Target, the molybdopterin synthase sulfur carrier subunit from a Schekmanbacteria bacterium: MTLKILYFAAIREKLGKKSEEITAREGETVGDLMKRLSEKYEIVAQMEKTLMVAVNKEYRDNSYLLKDGDEVALIPPVSGGQ

Starting nanobody: QVQLVESGGGLVQAGGSLRLSCAASGRTDSILAYGWFRQAPGKERDIVAAIDVEDDAAYYADSVKGRFTISRDNAKNTVYLQMNSLKPEDTAVYYCNAEFKDSRTGEYLYSWGQGTQVTVSS

The site ran from the target's L6, Y7 and F8 strand through A9 to the helix bearing R12 and E13, and on to K18. It also took in a patch around M52, A54, K57, Y59 and I75, and the tail from P76 onward. All structures and outcomes here were model predictions, and none was tested in the lab. Numbering is sequential along each chain, with no antibody scheme applied, and every edit was to the binder.

The first step combined I51E in CDR2 with K101V and Y110R in CDR3. I51 had grazed target F8, K101 had formed a salt bridge with target E13, and Y110 had lain against target P77 and V78, hydrogen bonding to the P77 backbone. With these edits included, the binder was predicted to underperform the starting design. No reliable pose emerged. Losing the salt bridge or putting charges near nonpolar surface could each have been responsible.

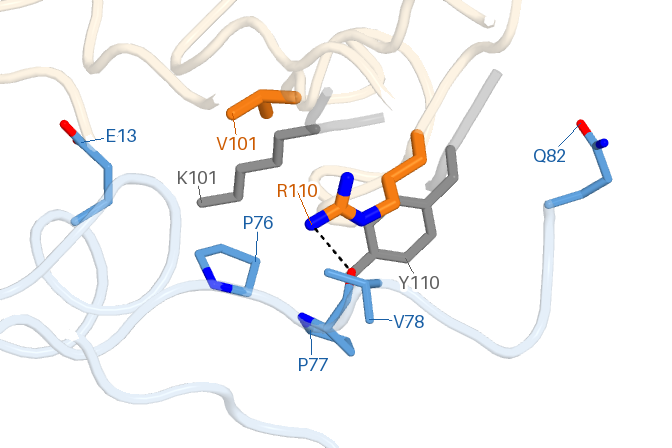
Y110R and K101V near target E13, P77 and V78, with old side chains in gray, new ones in orange and target residues in blue. The close-ups each come from a single predicted structure, whose polar contacts are dashed; the text counts only contacts that most of the models share.

Next came E54G in CDR2, where the glutamate had rested on target R12 and paired with its charge. For this variant, the predicted strength of binding shrank, and the model could not place it with confidence. Glycine leaves no side chain to cover the arginine and also loosens the backbone, so either effect may have mattered.

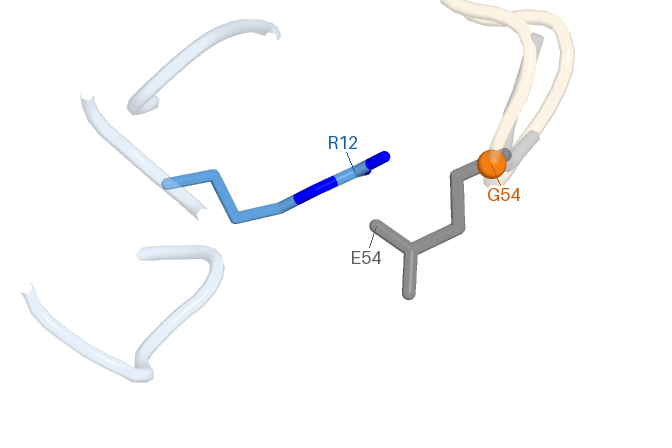
E54G beside target R12.

L32F, D52E and E99H put one edit in each CDR. L32 had touched target A9, and E99 had brushed target A9, A10 and P76. D52 had sat against target F8, hydrogen bonded to the A9 backbone and formed a salt bridge with R12. Scored against the target, the variant showed a predicted loss in affinity. Its pose was uncertain. Glutamate keeps the charge but reaches farther, which may have upset the geometry at 52, though the other edits could also have hurt.

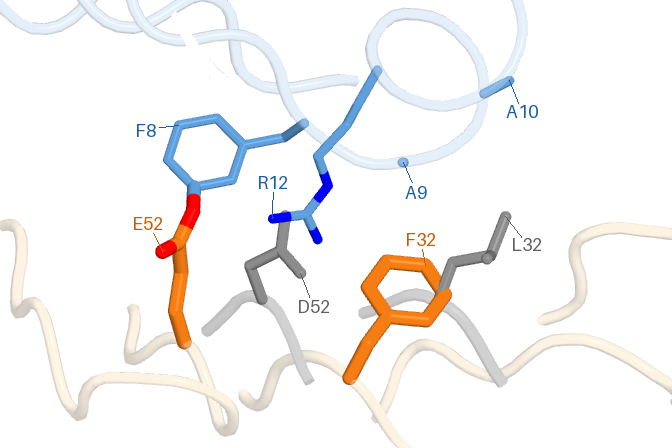
D52E and L32F near target F8, A9, A10 and R12.

The following step joined G35M in CDR1 with E99W and K101L. G35 had no steady contact, E99 lay at the edge of target A9, A10 and P76, and K101 paired with target E13. By the model's reckoning, this was a weaker binder than the working design. No convincing complex formed, perhaps because of added bulk or the missing lysine charge.

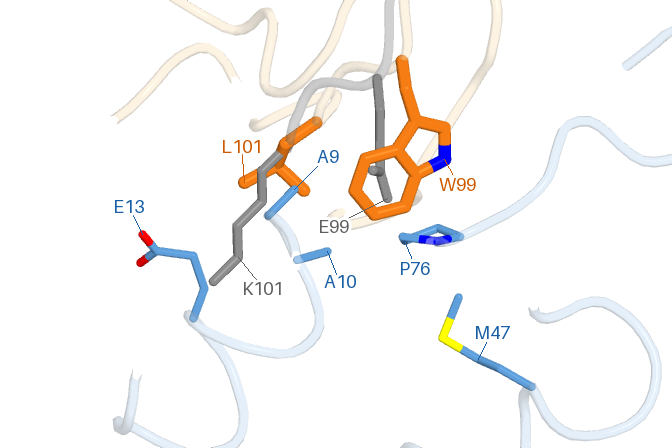
E99W and K101L near target A9, A10, E13 and P76.

D55N, in CDR2, replaced an aspartate that had leaned on target K18 and formed a salt bridge with it. In this binder, the edit reduced predicted binding, and the docking became uncertain. The amide has a similar shape but no charge, and in these surroundings apparently nothing made up for the lost attraction.

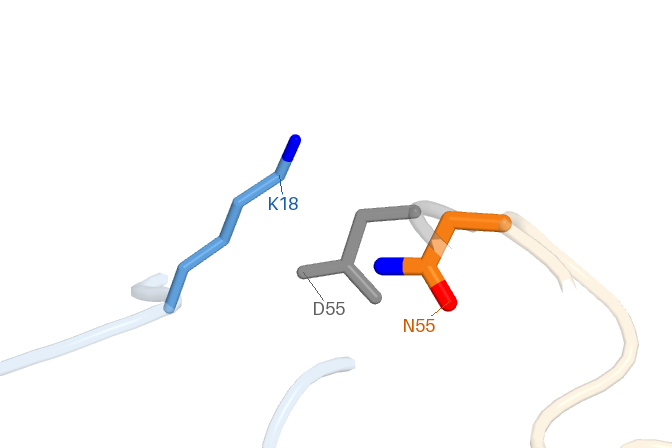
D55N beside target K18.

D55N was then tried with Y59M in CDR2 and Y110H. D55 had paired with target K18, and Y110 had held target P77 and V78. The binder's Y59 had spread over target F8, A54, K57, Y59, A73 and I75. As long as all three were included, the binder was expected to outbind the working design, and they were carried forward.

M59 kept target F8, K57, Y59 and I75, H110 kept V78, and N55 only skimmed L6, Y7, F8 and K18. Elsewhere, binder L32 gained a backbone hydrogen bond to target R12 and contact with E13, and binder A57 met F8. Binder A33 and A50 eased off F8, and E54 lost its salt bridge. The smaller side chains may have let the nanobody settle differently, but this step could not assign credit to any one edit.

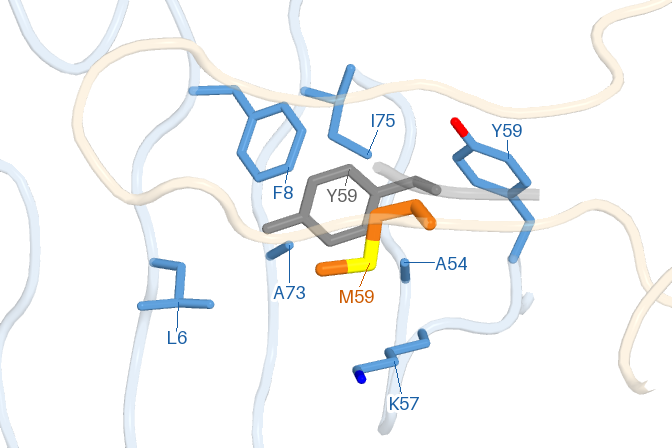
Y59M among target F8, A54, K57, Y59 and I75.

A58I enlarged a CDR2 residue that had only just reached target K57. The predicted strength of binding grew, and the edit joined the working design. I58 now lay against that lysine, whose long carbon stem plausibly suited a branched hydrophobic partner. Binder N55 also closed on target K18 and A57 on L6, while binder I47 drew away from target Y59 and M59 from K57.

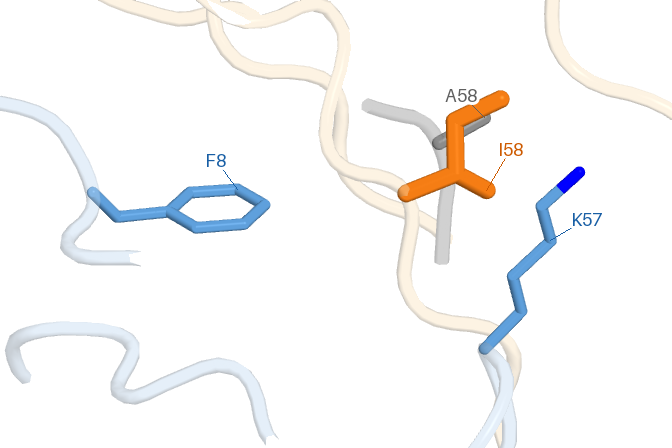
A58I with target F8 and K57.

Next, N55D was combined with L109K and H110N in CDR3. By then N55 rested on target K18 and hydrogen bonded to the backbones of Y7 and K18. L109 had no stable contact, and H110 touched target V78. When scored, the variant showed a large predicted loss in affinity.

D55 hardly reached K18, K109 found no partner, and N110 stayed on V78. Binder L32 lost its backbone bond, A57 left target L6, and I58 left K57. Aspartate lacks the amide's hydrogen bond donor, a plausible explanation, although it was not tested alone here.

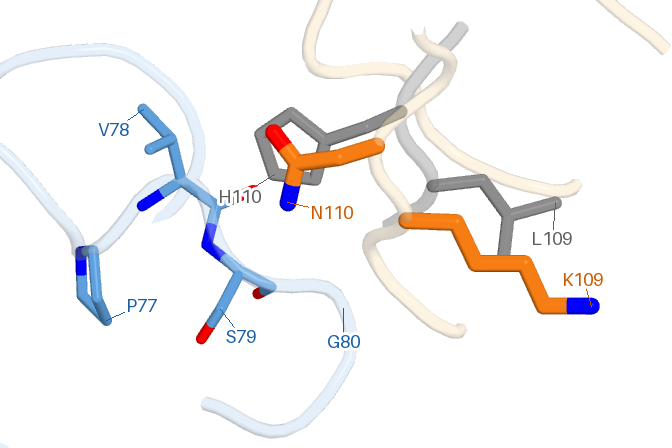
H110N and L109K near target P77, V78, S79 and G80.

A57G removed a CDR2 methyl group that had sat against target L6 and F8. The model rated this variant a stronger binder than the working design, so it was kept. G57 made only glancing contact with those residues, but binder N55 now reached L6. The extra room or backbone freedom probably helped the loop fit against the strand.

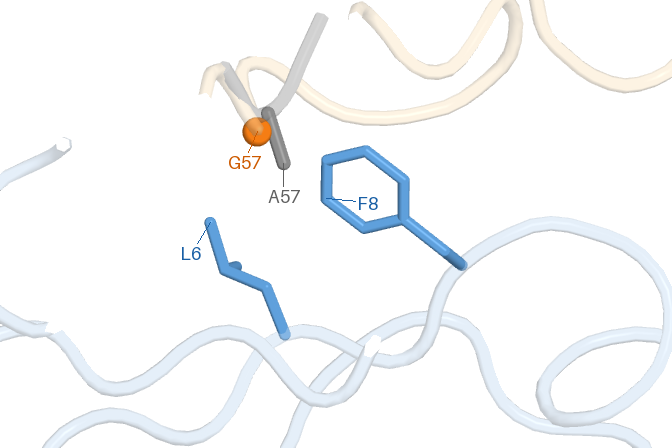
A57G beside target L6 and F8.

A50F, D52F and V53W placed aromatic rings along CDR2. A50 had grazed target F8 and V53 had grazed R12, while D52 still engaged F8, the A9 backbone and R12. Together, the edits sharply reduced predicted binding. The model found no dependable pose, as might follow from crowding this stretch and removing its acid.

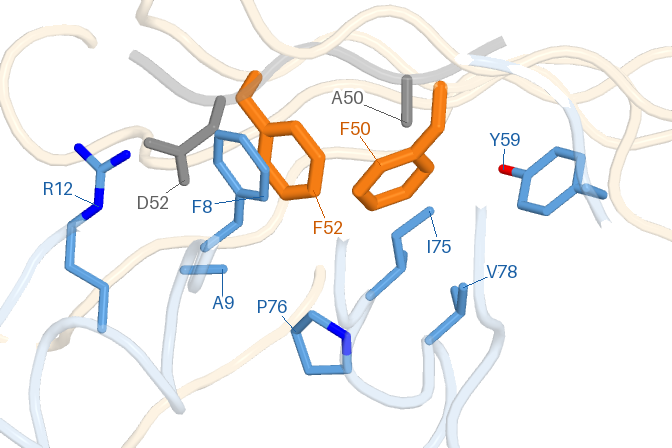
D52F and A50F near target F8, A9, R12 and I75.

D52F was then made alone, replacing the same contacts with target F8, A9 and R12. With it included, the binder was predicted to fall far short of the working design, again without a trustworthy pose. This edit was therefore sufficient for a large computed loss. A phenyl ring can supply neither the hydrogen bond nor the salt bridge, and may not have fitted the space.

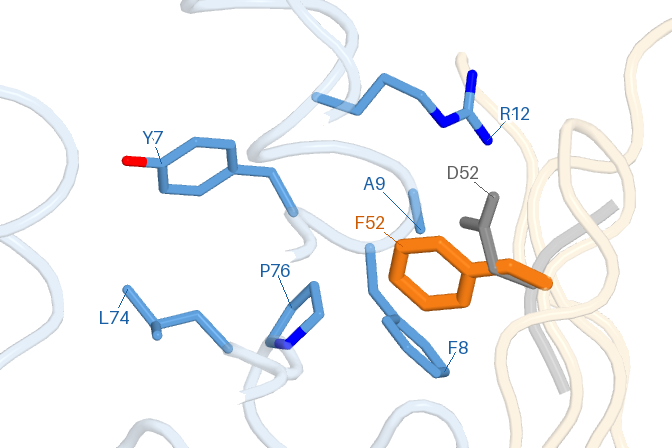
D52F laid onto the earlier design's pose, with target F8, A9 and R12.

N55M replaced the asparagine that touched target L6 and K18 and bonded to the Y7 and K18 backbones. The computed strength of binding shrank greatly. Methionine lay against L6, Y7 and K18 but made neither hydrogen bond. Binder H110 gained a bond to the target P77 backbone, and E99 lost contact with A9. The result suggested that nonpolar contact could not substitute for the amide's bonds.

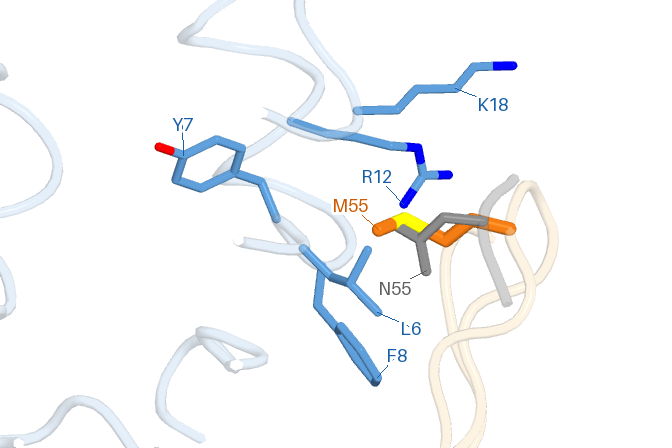
N55M among target L6, Y7, F8 and K18.

M59Y restored the original tyrosine where methionine now touched target A54, Y59 and I75. Scoring this variant gave a predicted loss in affinity. The ring kept those neighbors and added target M52, so the contacts did not explain the result. Methionine's flexibility may simply have suited the patch better.

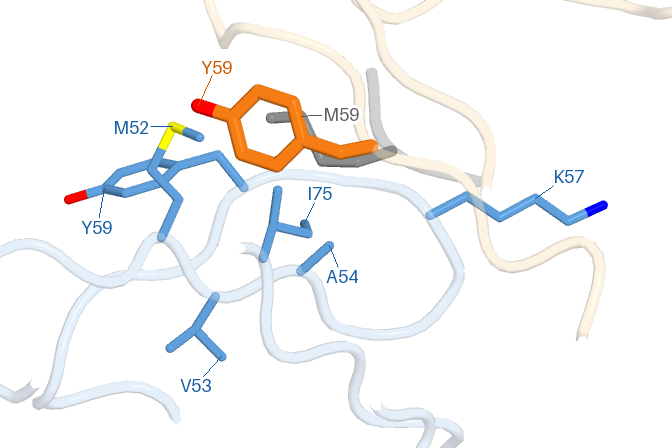
M59Y near target M52, A54, Y59 and I75.

G35F and G57Q were then paired with N97S in CDR3. G35 had no lasting contact, G57 skimmed target L6 and F8, and N97 skimmed V78. By the model's reckoning, this was a much weaker binder than the working design.

F35 reached target I75 and V78, Q57 pressed on L6 and F8, and S97 still only brushed V78. Binder E99 gained a bond to the target A10 backbone. However, N55 lost L6 and its K18 backbone bond, and L32 lost its bond to R12. Bulk at 57 may have displaced the loop, consistent with A57G, though the other edits could have contributed.

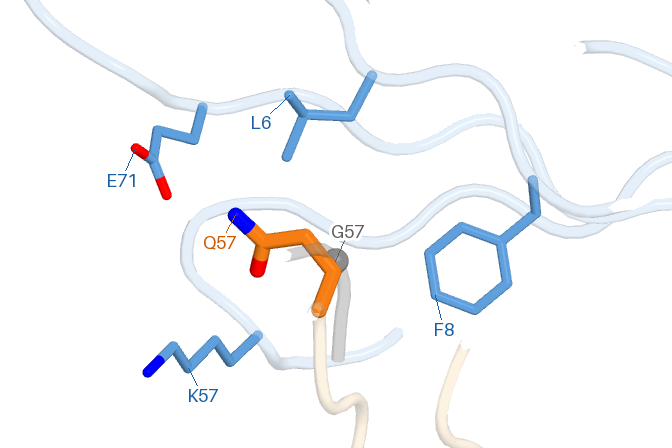
G57Q near target L6, F8, K57 and E71.

L32T, D52E and E54K all changed residues around target R12. L32 had bonded to it through the backbone while touching A9 and E13, D52 had bridged to it while engaging F8 and A9, and E54 had rested on it. In this binder, the combination cut predicted binding heavily and left the pose unresolved. A lysine beside the arginine, a longer acid at 52 and a smaller residue at 32 were all possible causes.

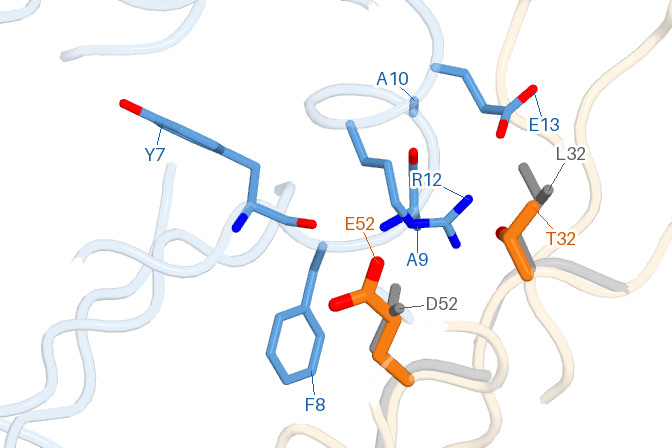
D52E and L32T laid onto the earlier design's pose, with target F8, A9, R12 and E13.

Another step made E54D, N55Q and D56Q in CDR2. E54 had lain on target R12, N55 had held L6, Y7 and K18, and D56 had no consistent partner. Carrying these edits, the binder was expected to badly underperform the working design. D54 formed a salt bridge with R12, but neither glutamine kept a steady contact. Binder L32 lost its backbone bond and E99 left target A9. Glutamine may have been too long to present its amide as N55 had.

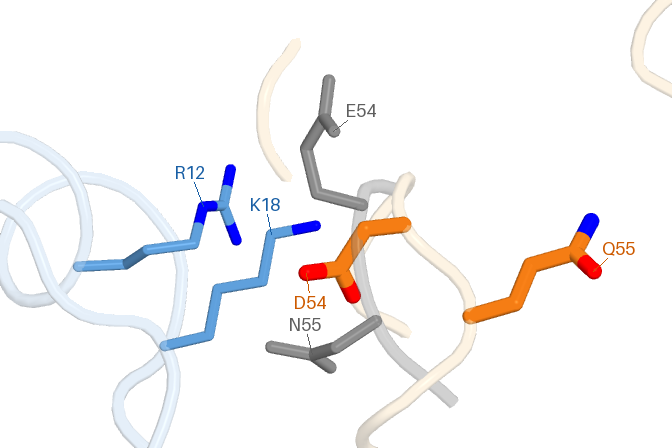
N55Q and E54D with target R12 and K18, the old binder laid onto the new pose.

E54Y and N55T were tried with Y108F in CDR3. E54 had touched target R12, N55 had touched L6 and K18 and bonded to the Y7 and K18 backbones, and Y108 had covered A10, E13 and K14. The predicted strength of binding fell. Y54 and F108 kept their predecessors' contacts, but T55 retained only contact with K18, and binder L32 lost its backbone bond. The missing amide was a likely contributor, though not an isolated one.

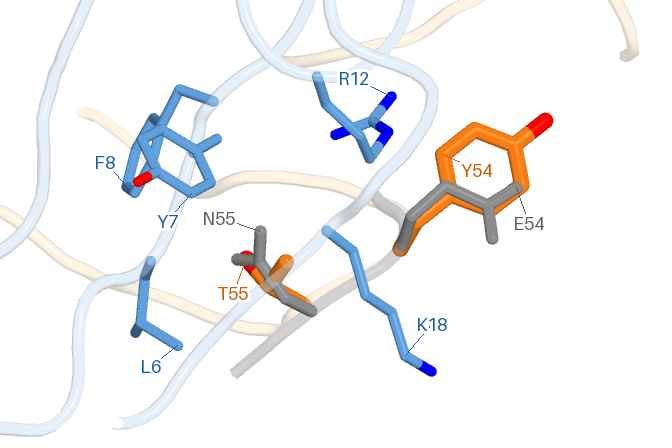
N55T and E54Y near target L6, Y7, R12 and K18.

The best design overall carried D55N, A57G, A58I, Y59M and Y110H: QVQLVESGGGLVQAGGSLRLSCAASGRTDSILAYGWFRQAPGKERDIVAAIDVENDGIMYADSVKGRFTISRDNAKNTVYLQMNSLKPEDTAVYYCNAEFKDSRTGEYLHSWGQGTQVTVSS

It was predicted to bind far better than the start, with moderate confidence in the modelled interface.

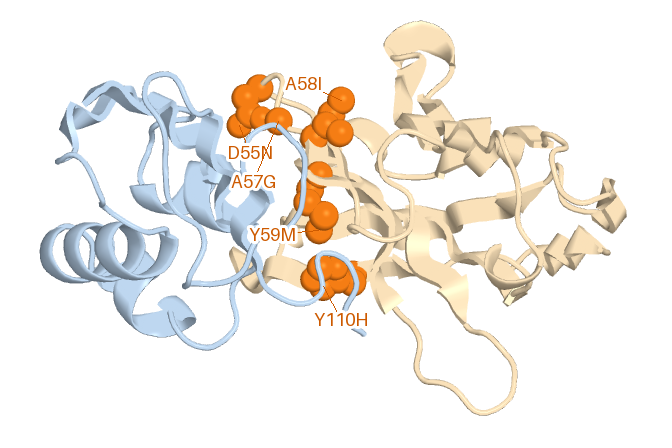
The final complex, with the target in pale blue, the binder in pale orange and side chains that differ from the start as orange spheres.

For this target, the predictions favored an interface centered on CDR2. They preferred aspartate at binder position 52, meeting target F8, the A9 backbone and R12, and a side chain at 54 that covered R12. Asparagine at 55 suited the Y7 and K18 backbones, but only once accompanied by the other retained edits. Glycine was favored at 57 beside target L6 and F8, isoleucine at 58 against K57, and methionine at 59 on A54, Y59 and I75.

Around that core, binder L32 held target A9, R12 and E13, Y108 covered the helix, and H110 and W112 met the tail at V78. In the framework, Y60 bonded to the backbones of target K57 and Y59, and K65 paired with E58. These supporting positions were never varied individually, so their preferences were less certain.

The predictions argued against a ring at 52, glycine at 54, methionine at 55 and, less directly, bulk at 57 or a longer acid at 52. New contacts repeatedly failed to improve computed binding when the hydrogen bonds made by N55 were lost.